# A nanobody built around a tryptophan of ImpC

A tryptophan on a helix of Protein ImpC, from Enterobacterales, lay at the centre of this site, touched by all three CDR loops of the starting nanobody. The structures and binding effects described here were computed rather than measured, and may be mistaken.

Target sequence: MLRINVCFDASKKVPAKIQQALRAEIEKEILSNYERGVVSVGKGSSAEVSISGVDDDEKKVIMQKLEDIWQSDSWLP

Starting nanobody: EVQLVESGGGLVQPGRSLTLSCAASGFTGRITYGGWYRQAPGKQRELVAAILKTHIDYADSVKGRFTISRDNAKNSIYLQMNSLRPEDTALYYCAIEKGFLGVGFDEEDYLYWGQGTQVTVSS

Structure prediction before any mutation:
């Protein structure tokens, strides 16, 4: 089961609507390729990205997909 | 290797304007986070202005006077500083994040800093 946790640094004050849109885009573009997966997007004391439930080679693939999503503006509200 | 070079600092009179530029060499992709920070002698470094995706934030002390902008075609961020005051005197640094939220497996830090450009506002 793929698990993706994305945590924004709270000091950057990222609007909730951007966080919600990012979660939706990750669900659409990444989780759709897996039979079972979950994603959480939130904020905390420091930026963090964790990927679990897959091997290291697949983690690298998923990290690249996350970077591609972040580089794109097409999902922004 | 990513290198950030600030320019545009100098000595100016109060009420005048300066534009700071920060150019990233060796940077691939689009700048999604860019920020300007400043540090005066004897003070802590403080955030002046930042862009994260389409979101822009300013320190209260500079709102209405300073404007941050980004040009991804030139891998650059800028800080337009209007109505300068003596208290704006500081060493100004730019910072840029690479990757996803400045996080990656292979490197300790995806946040890059320039060496700084001095701004002095004095009669």
């Amino acid at each position: 089961m793929l698990r993706i946790n994305v945590c924004f640094d709270a000091s950057k004050k990222v609007p909730a609507k951007i966080q919600q849109a990012l979660r939706a885009e990750i669900e659409k573009e990444i989780l759709s390729n897996y039979e079972r997966g979950v994603v959480s997007v939130g904020k905390g004391s420091s930026a963090e990205v964790s990927i679990s439930g897959v091997d290291d080679d697949e983690k690298k693939v998923i990290m690249q997909k996350l970077e591609d999503i972040w580089q794109s503006d097409s999902w922004l509200p | 290797e990513v290198q950030l070079v600030e320019s545009g600092g100098g000595l100016v009179q109060p009420g005048r304007s300066l534009t700071l530029s920060c150019a990233a060499s060796g940077f691939t992709g689009r700048i999604t986070y860019g920020g300007w920070y400043r540090q005066a002698p004897g003070k802590q470094r403080e955030l002046v202005a930042a862009i994260l995706k389409t979101h822009i934030d300013y320190a209260d002390s500079v709102k209405g006077r300073f404007t941050i902008s980004r040009d991804n075609a030139k891998n650059s961020i800028y800080l337009q500083m209007n109505s300068l005051r003596p208290e704006d005197t500081a060493l100004y640094y730019c910072a840029i994040e690479k990757g996803f939220l400045g996080v990656g497996f292979d490197e300790e830090d995806y946040l890059y800093w320039g060496q700084g450009t001095q701004v002095t506002v004095s009669s």

Numbering runs sequentially along each chain, without an antibody scheme, and every substitution was in the binder. The tryptophan was the target's Trp70. From CDR3, Phe100 and Leu101 reached the hydrophobic surface beside it, while Glu97 paired with target Lys12. Arg30 in CDR1 and Lys53 in CDR2 formed salt bridges with target Asp73.

## 1. L52I/F105E

Consider L52I/F105E, which was predicted to leave binding about where it started. In CDR2, Ile52 kept the leucine's contacts with target Val14 and Trp70 and added Lys12. In CDR3, Phe105 had only grazed target Lys59, and the glutamate found no lasting partner, so there was probably little to lose. The starting design remained the incumbent.

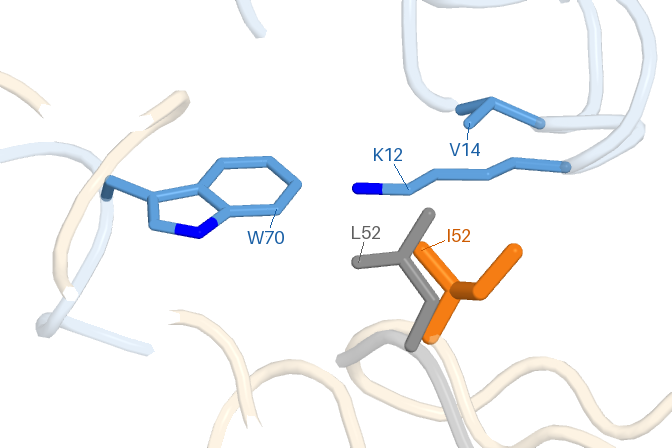
L52I beside target Lys12, Val14 and Trp70, with the old side chain gray, the new one orange and target residues blue. The close-ups each come from a single predicted structure, whose polar contacts are dashed; the text follows the consensus of the predictions, so the two can differ.

## 2. R30K/Y33P/F100L

For the R30K/Y33P/F100L variant, predicted binding strength shrank, and the candidate was dropped. It could not be placed reliably, leaving only the old contacts to reason from. Leucine may have underfilled the space Phe100 occupied among target Val6, Leu22, Val49 and Leu66. Equally, proline removed the Tyr33 ring from target Lys12, and lysine may not have reproduced Arg30's bonds to target Gln71 and Asp73.

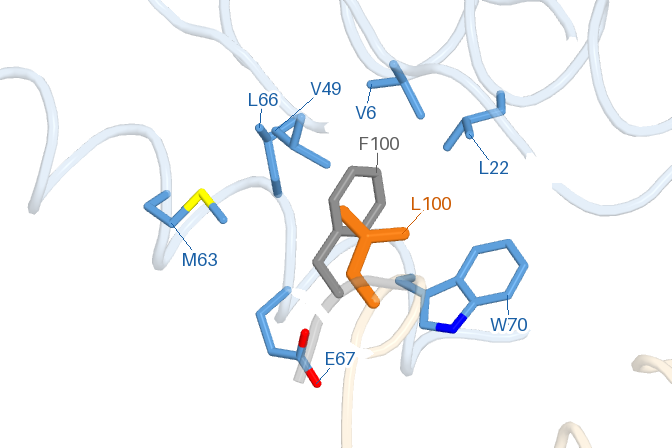
F100L among target Val6, Leu22, Val49, Leu66 and Trp70.

## 3. L52Y/T54V/D109K

The predicted effect of L52Y/T54V/D109K was stronger binding, and this candidate became the incumbent. The larger Tyr52 reached target Phe8 and Lys12 as well as Val14 and Trp70. Val54 settled against target Leu76, which threonine had only brushed. In CDR3, Lys109 donated a hydrogen bond to the backbone of target Ala47, where aspartate had held nothing. The binder's Phe105 also gained contact with target Lys60. Any of these could have contributed.

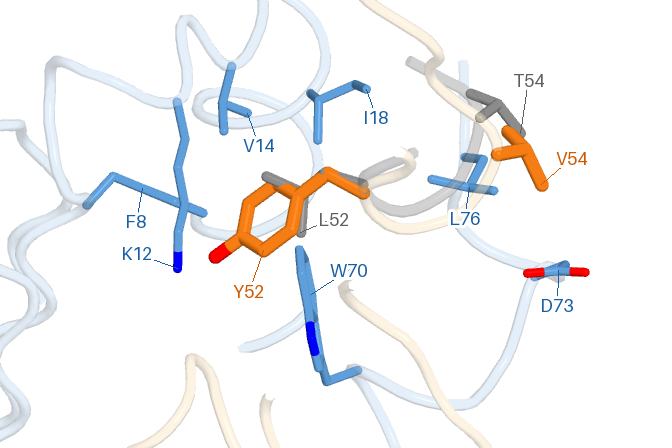
L52Y/T54V with target Phe8, Lys12, Val14, Trp70 and Leu76.

## 4. R30G/Y33F/L101F

Modelled affinity after R30G/Y33F/L101F was greatly reduced, so the incumbent stood. No trustworthy pose emerged. Glycine could not keep Arg30's salt bridge to target Asp73, position 33 lost its hydroxyl, and a rigid ring at 101 may have fitted poorly where leucine had met target Phe8 and Trp70.

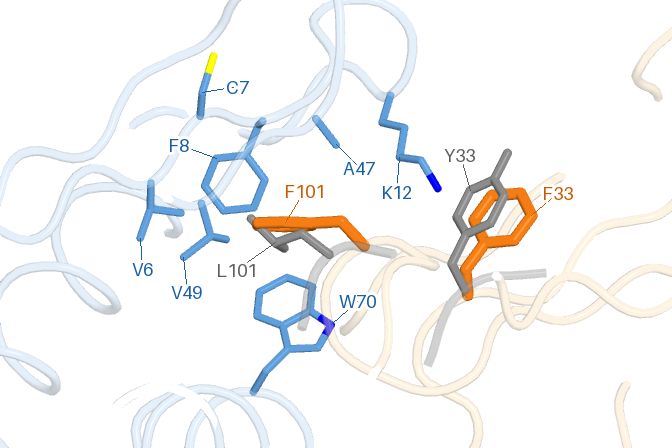
Y33F/L101F with target Phe8, Lys12, Val49 and Trp70.

## 5. Y52L/K53L/E107G

Under Y52L/K53L/E107G, computed affinity rose sharply, and all three were carried forward, restoring leucine at 52. Lys53 had bonded to the target backbone at Trp70 and Ser72 and paired with Asp73. Leu53 gave that up and lay against target Trp70 and Trp75. Leucine plausibly suited these indoles because it could cover them without the cost of stripping water from a charge. However, the return to Leu52 could also have helped, as could removing Glu107, which had merely skimmed target Val49 and Ser50.

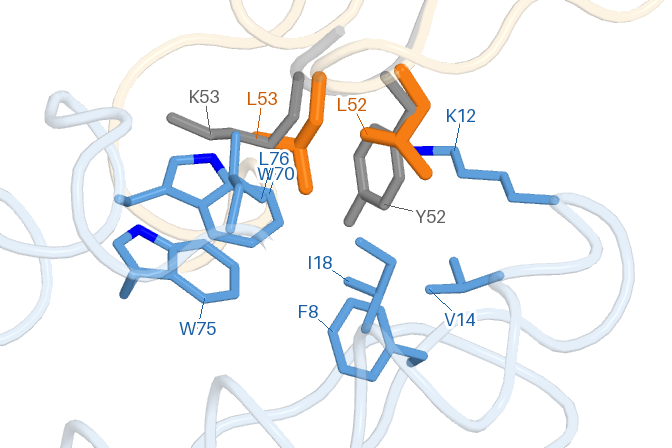
Y52L/K53L with target Lys12, Val14, Trp70 and Trp75.

## 6. R30S/H55L

The binder with R30S/H55L was predicted to outbind the incumbent, and replaced it. His55 had rested on target Pro15, and Leu55 extended that contact to Ile18, apparently a better match for an aliphatic patch. Ser30 kept the main-chain hydrogen bond to target Gln71 while shedding the arginine's other contacts with it, suggesting that the long side chain was dispensable.

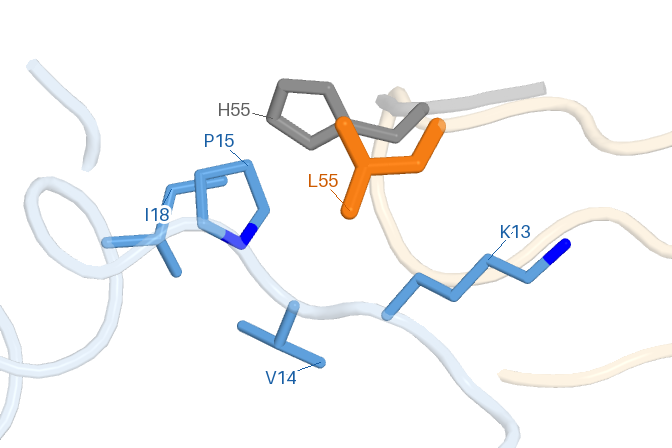
H55L beside target Lys13, Val14, Pro15 and Ile18.

## 7. V54F/F100Y

Consider V54F/F100Y, which greatly worsened predicted binding and was set aside. Its placement was uncertain. Phe100 had been surrounded by nonpolar target side chains, where a tyrosine hydroxyl would probably lack room or a hydrogen-bond partner. Added bulk at 54, previously just within reach of target Leu76, may also have interfered.

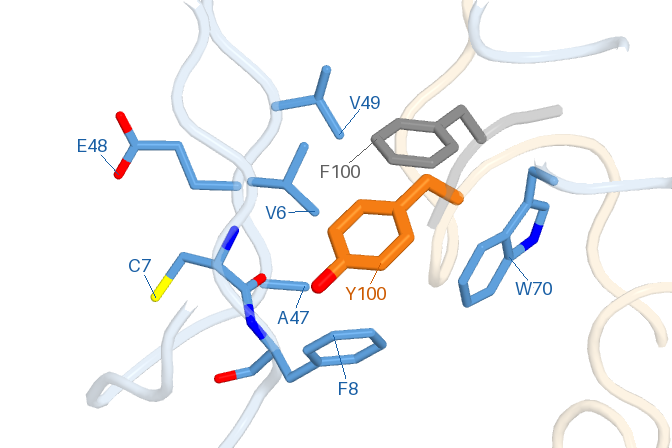
F100Y with target Val6, Phe8, Val49 and Trp70.

## 8. T32S/F100L

For the T32S/F100L variant, modelled binding strength fell steeply, and the incumbent stayed. Leu100 still touched target Val49, Leu66 and Trp70 but no longer reached Val6 or Leu22, consistent with a partly emptied pocket. The binder's Lys109 also lost its hydrogen bond. Ser32 preserved the threonine's contact with target Trp70, making position 100 the likelier cause, although the two were not separated.

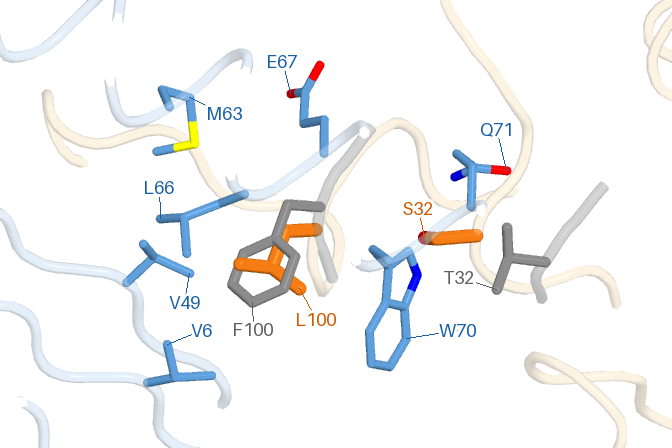
T32S/F100L with target Val6, Val49, Leu66, Trp70 and Gln71.

## 9. V54L/E97S/F105N

The expected effect of V54L/E97S/F105N was much weaker binding, and none was kept. The complex could not be modelled with confidence. Serine removed the charge with which Glu97 had engaged target Lys12. In the incumbent, Phe105 now lay against target Ile51, Lys59, Lys60 and Met63, a surface that a small polar asparagine would probably cover poorly.

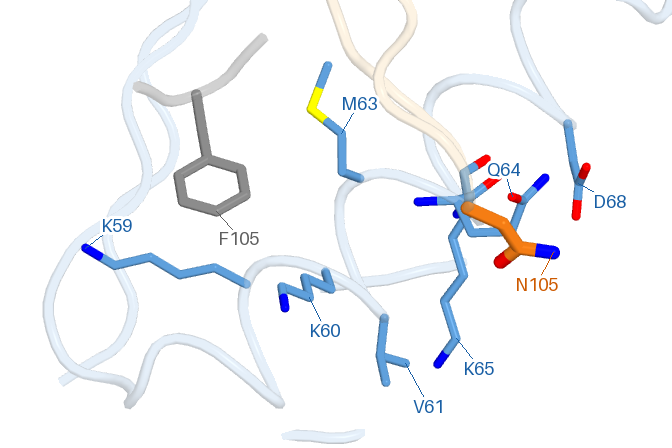
F105N, with the variant laid onto the earlier design's pose, near target Lys59, Lys60 and Met63.

## 10. S30H/F100M/L101K

Predicted affinity after S30H/F100M/L101K was far lower, and the candidate was discarded. Without a dependable pose, the cause could only be inferred. Lys101 brought a charge to the position that had contacted target Phe8 and Trp70, while flexible methionine replaced the flat ring at 100. Together they probably undermined the hydrophobic tip of CDR3.

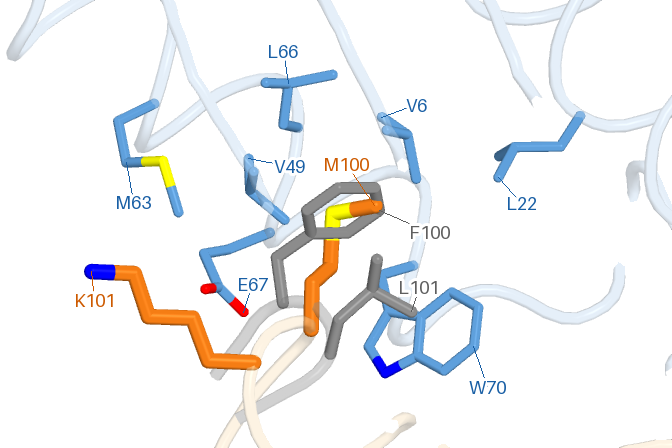
F100M/L101K with target Val6, Leu22, Val49, Leu66 and Trp70.

## 11. S30R/G104P/F105E

Under S30R/G104P/F105E, computed affinity dropped heavily, leaving the incumbent in place. Arg30 recovered its contacts with target Gln71, but Glu105 lost the phenylalanine's packing and sat near the like charge of target Glu67. Proline may also have distorted CDR3, where Phe100 slipped away from target Leu22 and Lys109 from target Ala47. F105E had been tolerated in candidate 1, perhaps because the ring was then scarcely engaged.

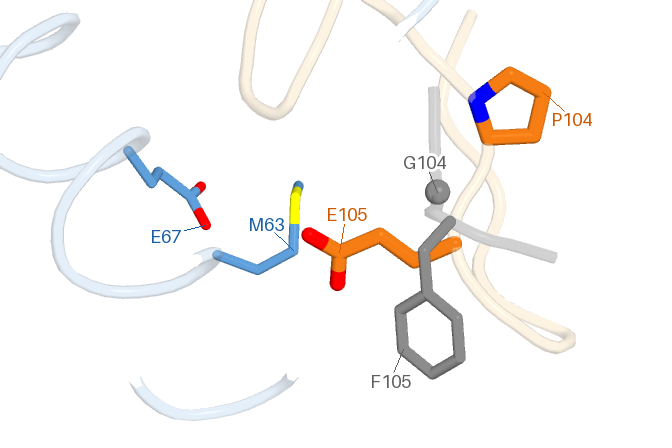
G104P/F105E, with the old binder laid onto the new pose, near target Met63 and Glu67.

## 12. D57E/E97R/G99H

The binder with D57E/E97R/G99H fell far short of the incumbent in predicted binding and was not retained. No clear binding mode was found. Asp57 and Glu97 had formed salt bridges with target Lys13 and Lys12, respectively. Glu57 conserved its charge, but Arg97 would be expected to repel the lysine. Histidine at 99 may also have crowded target Glu67 and Trp70, which glycine had lightly touched.

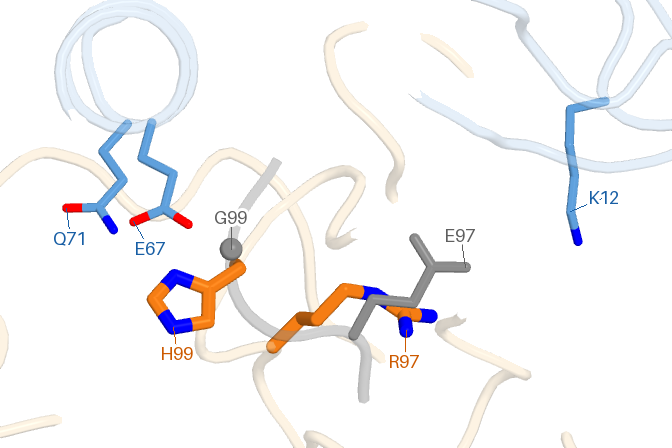
E97R/G99H with target Lys12, Glu67 and Gln71.

## 13. L53K/L55H/G99R

Consider L53K/L55H/G99R, which weakened modelled binding severely and was rejected. Lys53 regained its hydrogen bonds and its salt bridge to target Asp73, but contact with Trp75 was lost. His55 held target Ile18 without Pro15. Arg99 hardly reached target Glu67, and nearby Leu101 came away from target Trp70. The result fitted a preference for leucine at 53 and 55, though the arginine could have shared the blame.

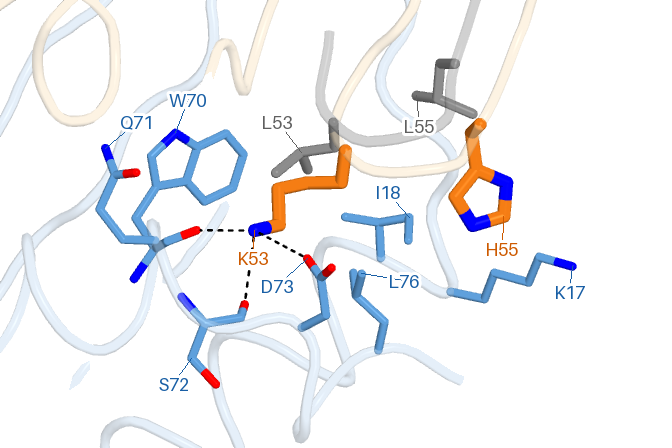
L53K/L55H with target Ile18, Trp70, Ser72, Asp73 and Leu76.

## 14. S30I/L55F/F100N

For the S30I/L55F/F100N variant, predicted binding strength shrank drastically, and the incumbent held. The pose was unreliable. Asparagine at 100 offered a short polar amide to a hydrophobic pocket, which seemed the main liability. Phe55 may also have been too bulky for the patch at target Pro15 and Ile18.

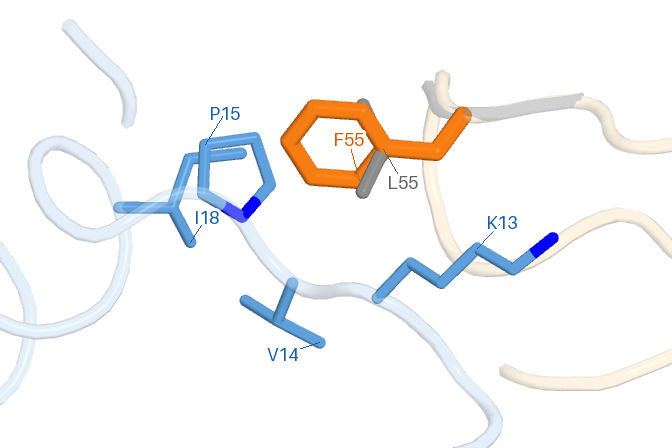
L55F, with the variant laid onto the earlier design's pose, beside target Pro15 and Ile18.

## 15. Y33Q/L53I/K109F

The computed effect of Y33Q/L53I/K109F was far weaker binding, so nothing was carried forward. There was no convincing complex to inspect. Phenylalanine could not supply Lys109's hydrogen bond to target Ala47, and glutamine removed the ring lying on target Lys12. Isoleucine, branching closer to the backbone, may have fitted the target's tryptophans less well than Leu53.

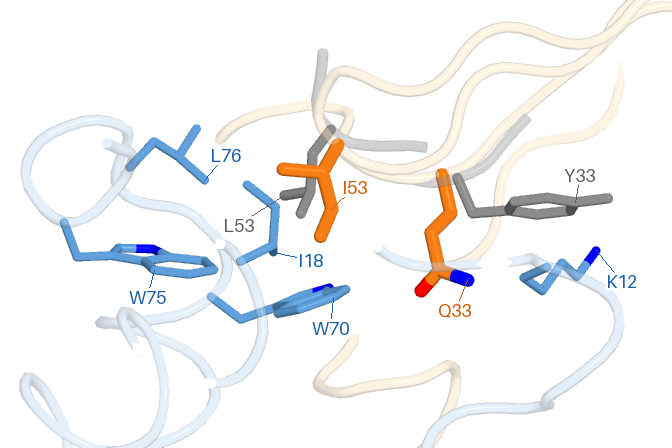
Y33Q/L53I with target Lys12, Trp70 and Trp75.

## 16. Y33Q/L52M

Expected affinity after Y33Q/L52M was much reduced, and the incumbent remained. Gln33 touched target Trp70 instead of Lys12, while Met52 kept the leucine's partners and added target Val14. These contacts did not explain so large a loss. One possibility was the cost of ordering two more flexible side chains.

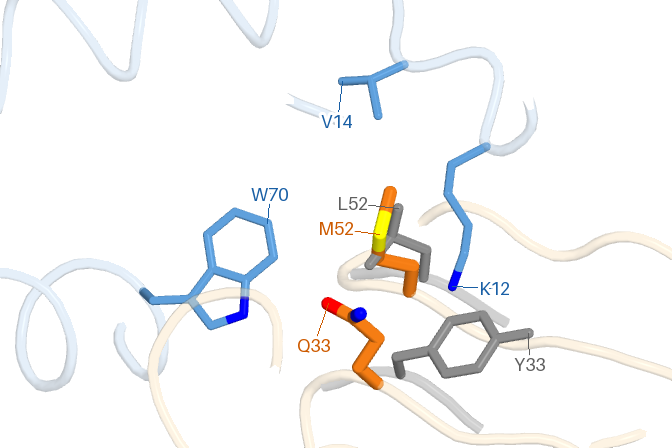
Y33Q/L52M with target Lys12, Val14 and Trp70.

## 17. Y33R/L53I/L55D

Under Y33R/L53I/L55D, predicted affinity went down sharply, and the candidate was dropped. Its position on the target was unresolved. Arg33 would have brought positive charge near target Lys12, and Asp55 a carboxylate against nonpolar Pro15 and Ile18. Either mismatch could have hurt, so the effect of Ile53 remained unknown.

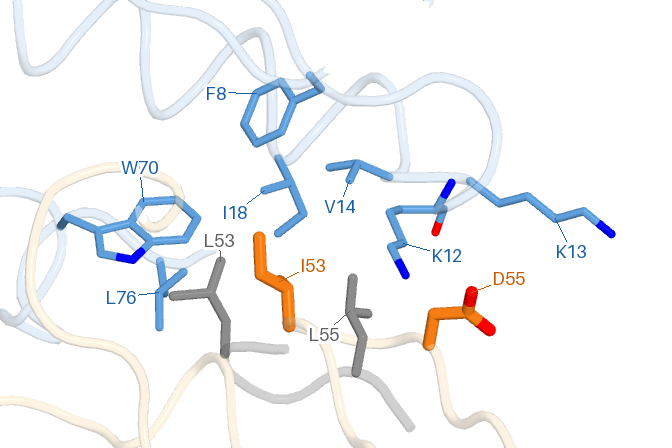
L53I/L55D with target Val14, Ile18, Trp70 and Leu76.

## The best design and what the target favors

Candidate 6 was the best overall, with far better predicted binding than the start and a confidently modelled interface. It differed from the start by R30S/K53L/T54V/H55L/E107G/D109K.

Final sequence: EVQLVESGGGLVQPGRSLTLSCAASGFTGSITYGGWYRQAPGKQRELVAAILLVLIDYADSVKGRFTISRDNAKNSIYLQMNSLRPEDTALYYCAIEKGFLGVGFDGEKYLYWGQGTQVTVSS

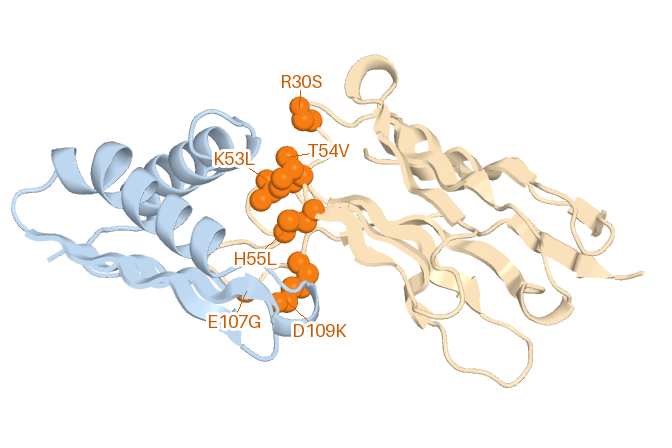
The final complex, with the target pale blue, the binder pale orange and side chains that differ from the start as orange spheres.

The predictions favored closely fitted hydrophobic cover around target Trp70. In CDR3, that meant phenylalanine at 100 reaching target Val6 and Leu22, leucine at 101 against target Phe8, and phenylalanine at 105 over target Ile51 and Met63. In CDR2, they favored leucines at 52, 53 and 55, the latter two meeting target Trp75 and the Pro15/Ile18 patch, even at the expense of polar bonds.

Around that core, the favored binder kept Tyr33 and Glu97 on target Lys12, Asp57 on target Lys13, and Lys109 bonded to the target backbone. Serine sufficed at 30.

The predictions argued against smaller or more polar residues at 100, charges on the hydrophobic patches, like charges near target Lys12 or Glu67, and replacing the binder's Tyr33, Gly99 or Gly104. Because every candidate combined substitutions, each preference was an inference, best supported at Phe100, where every replacement accompanied weaker predicted binding.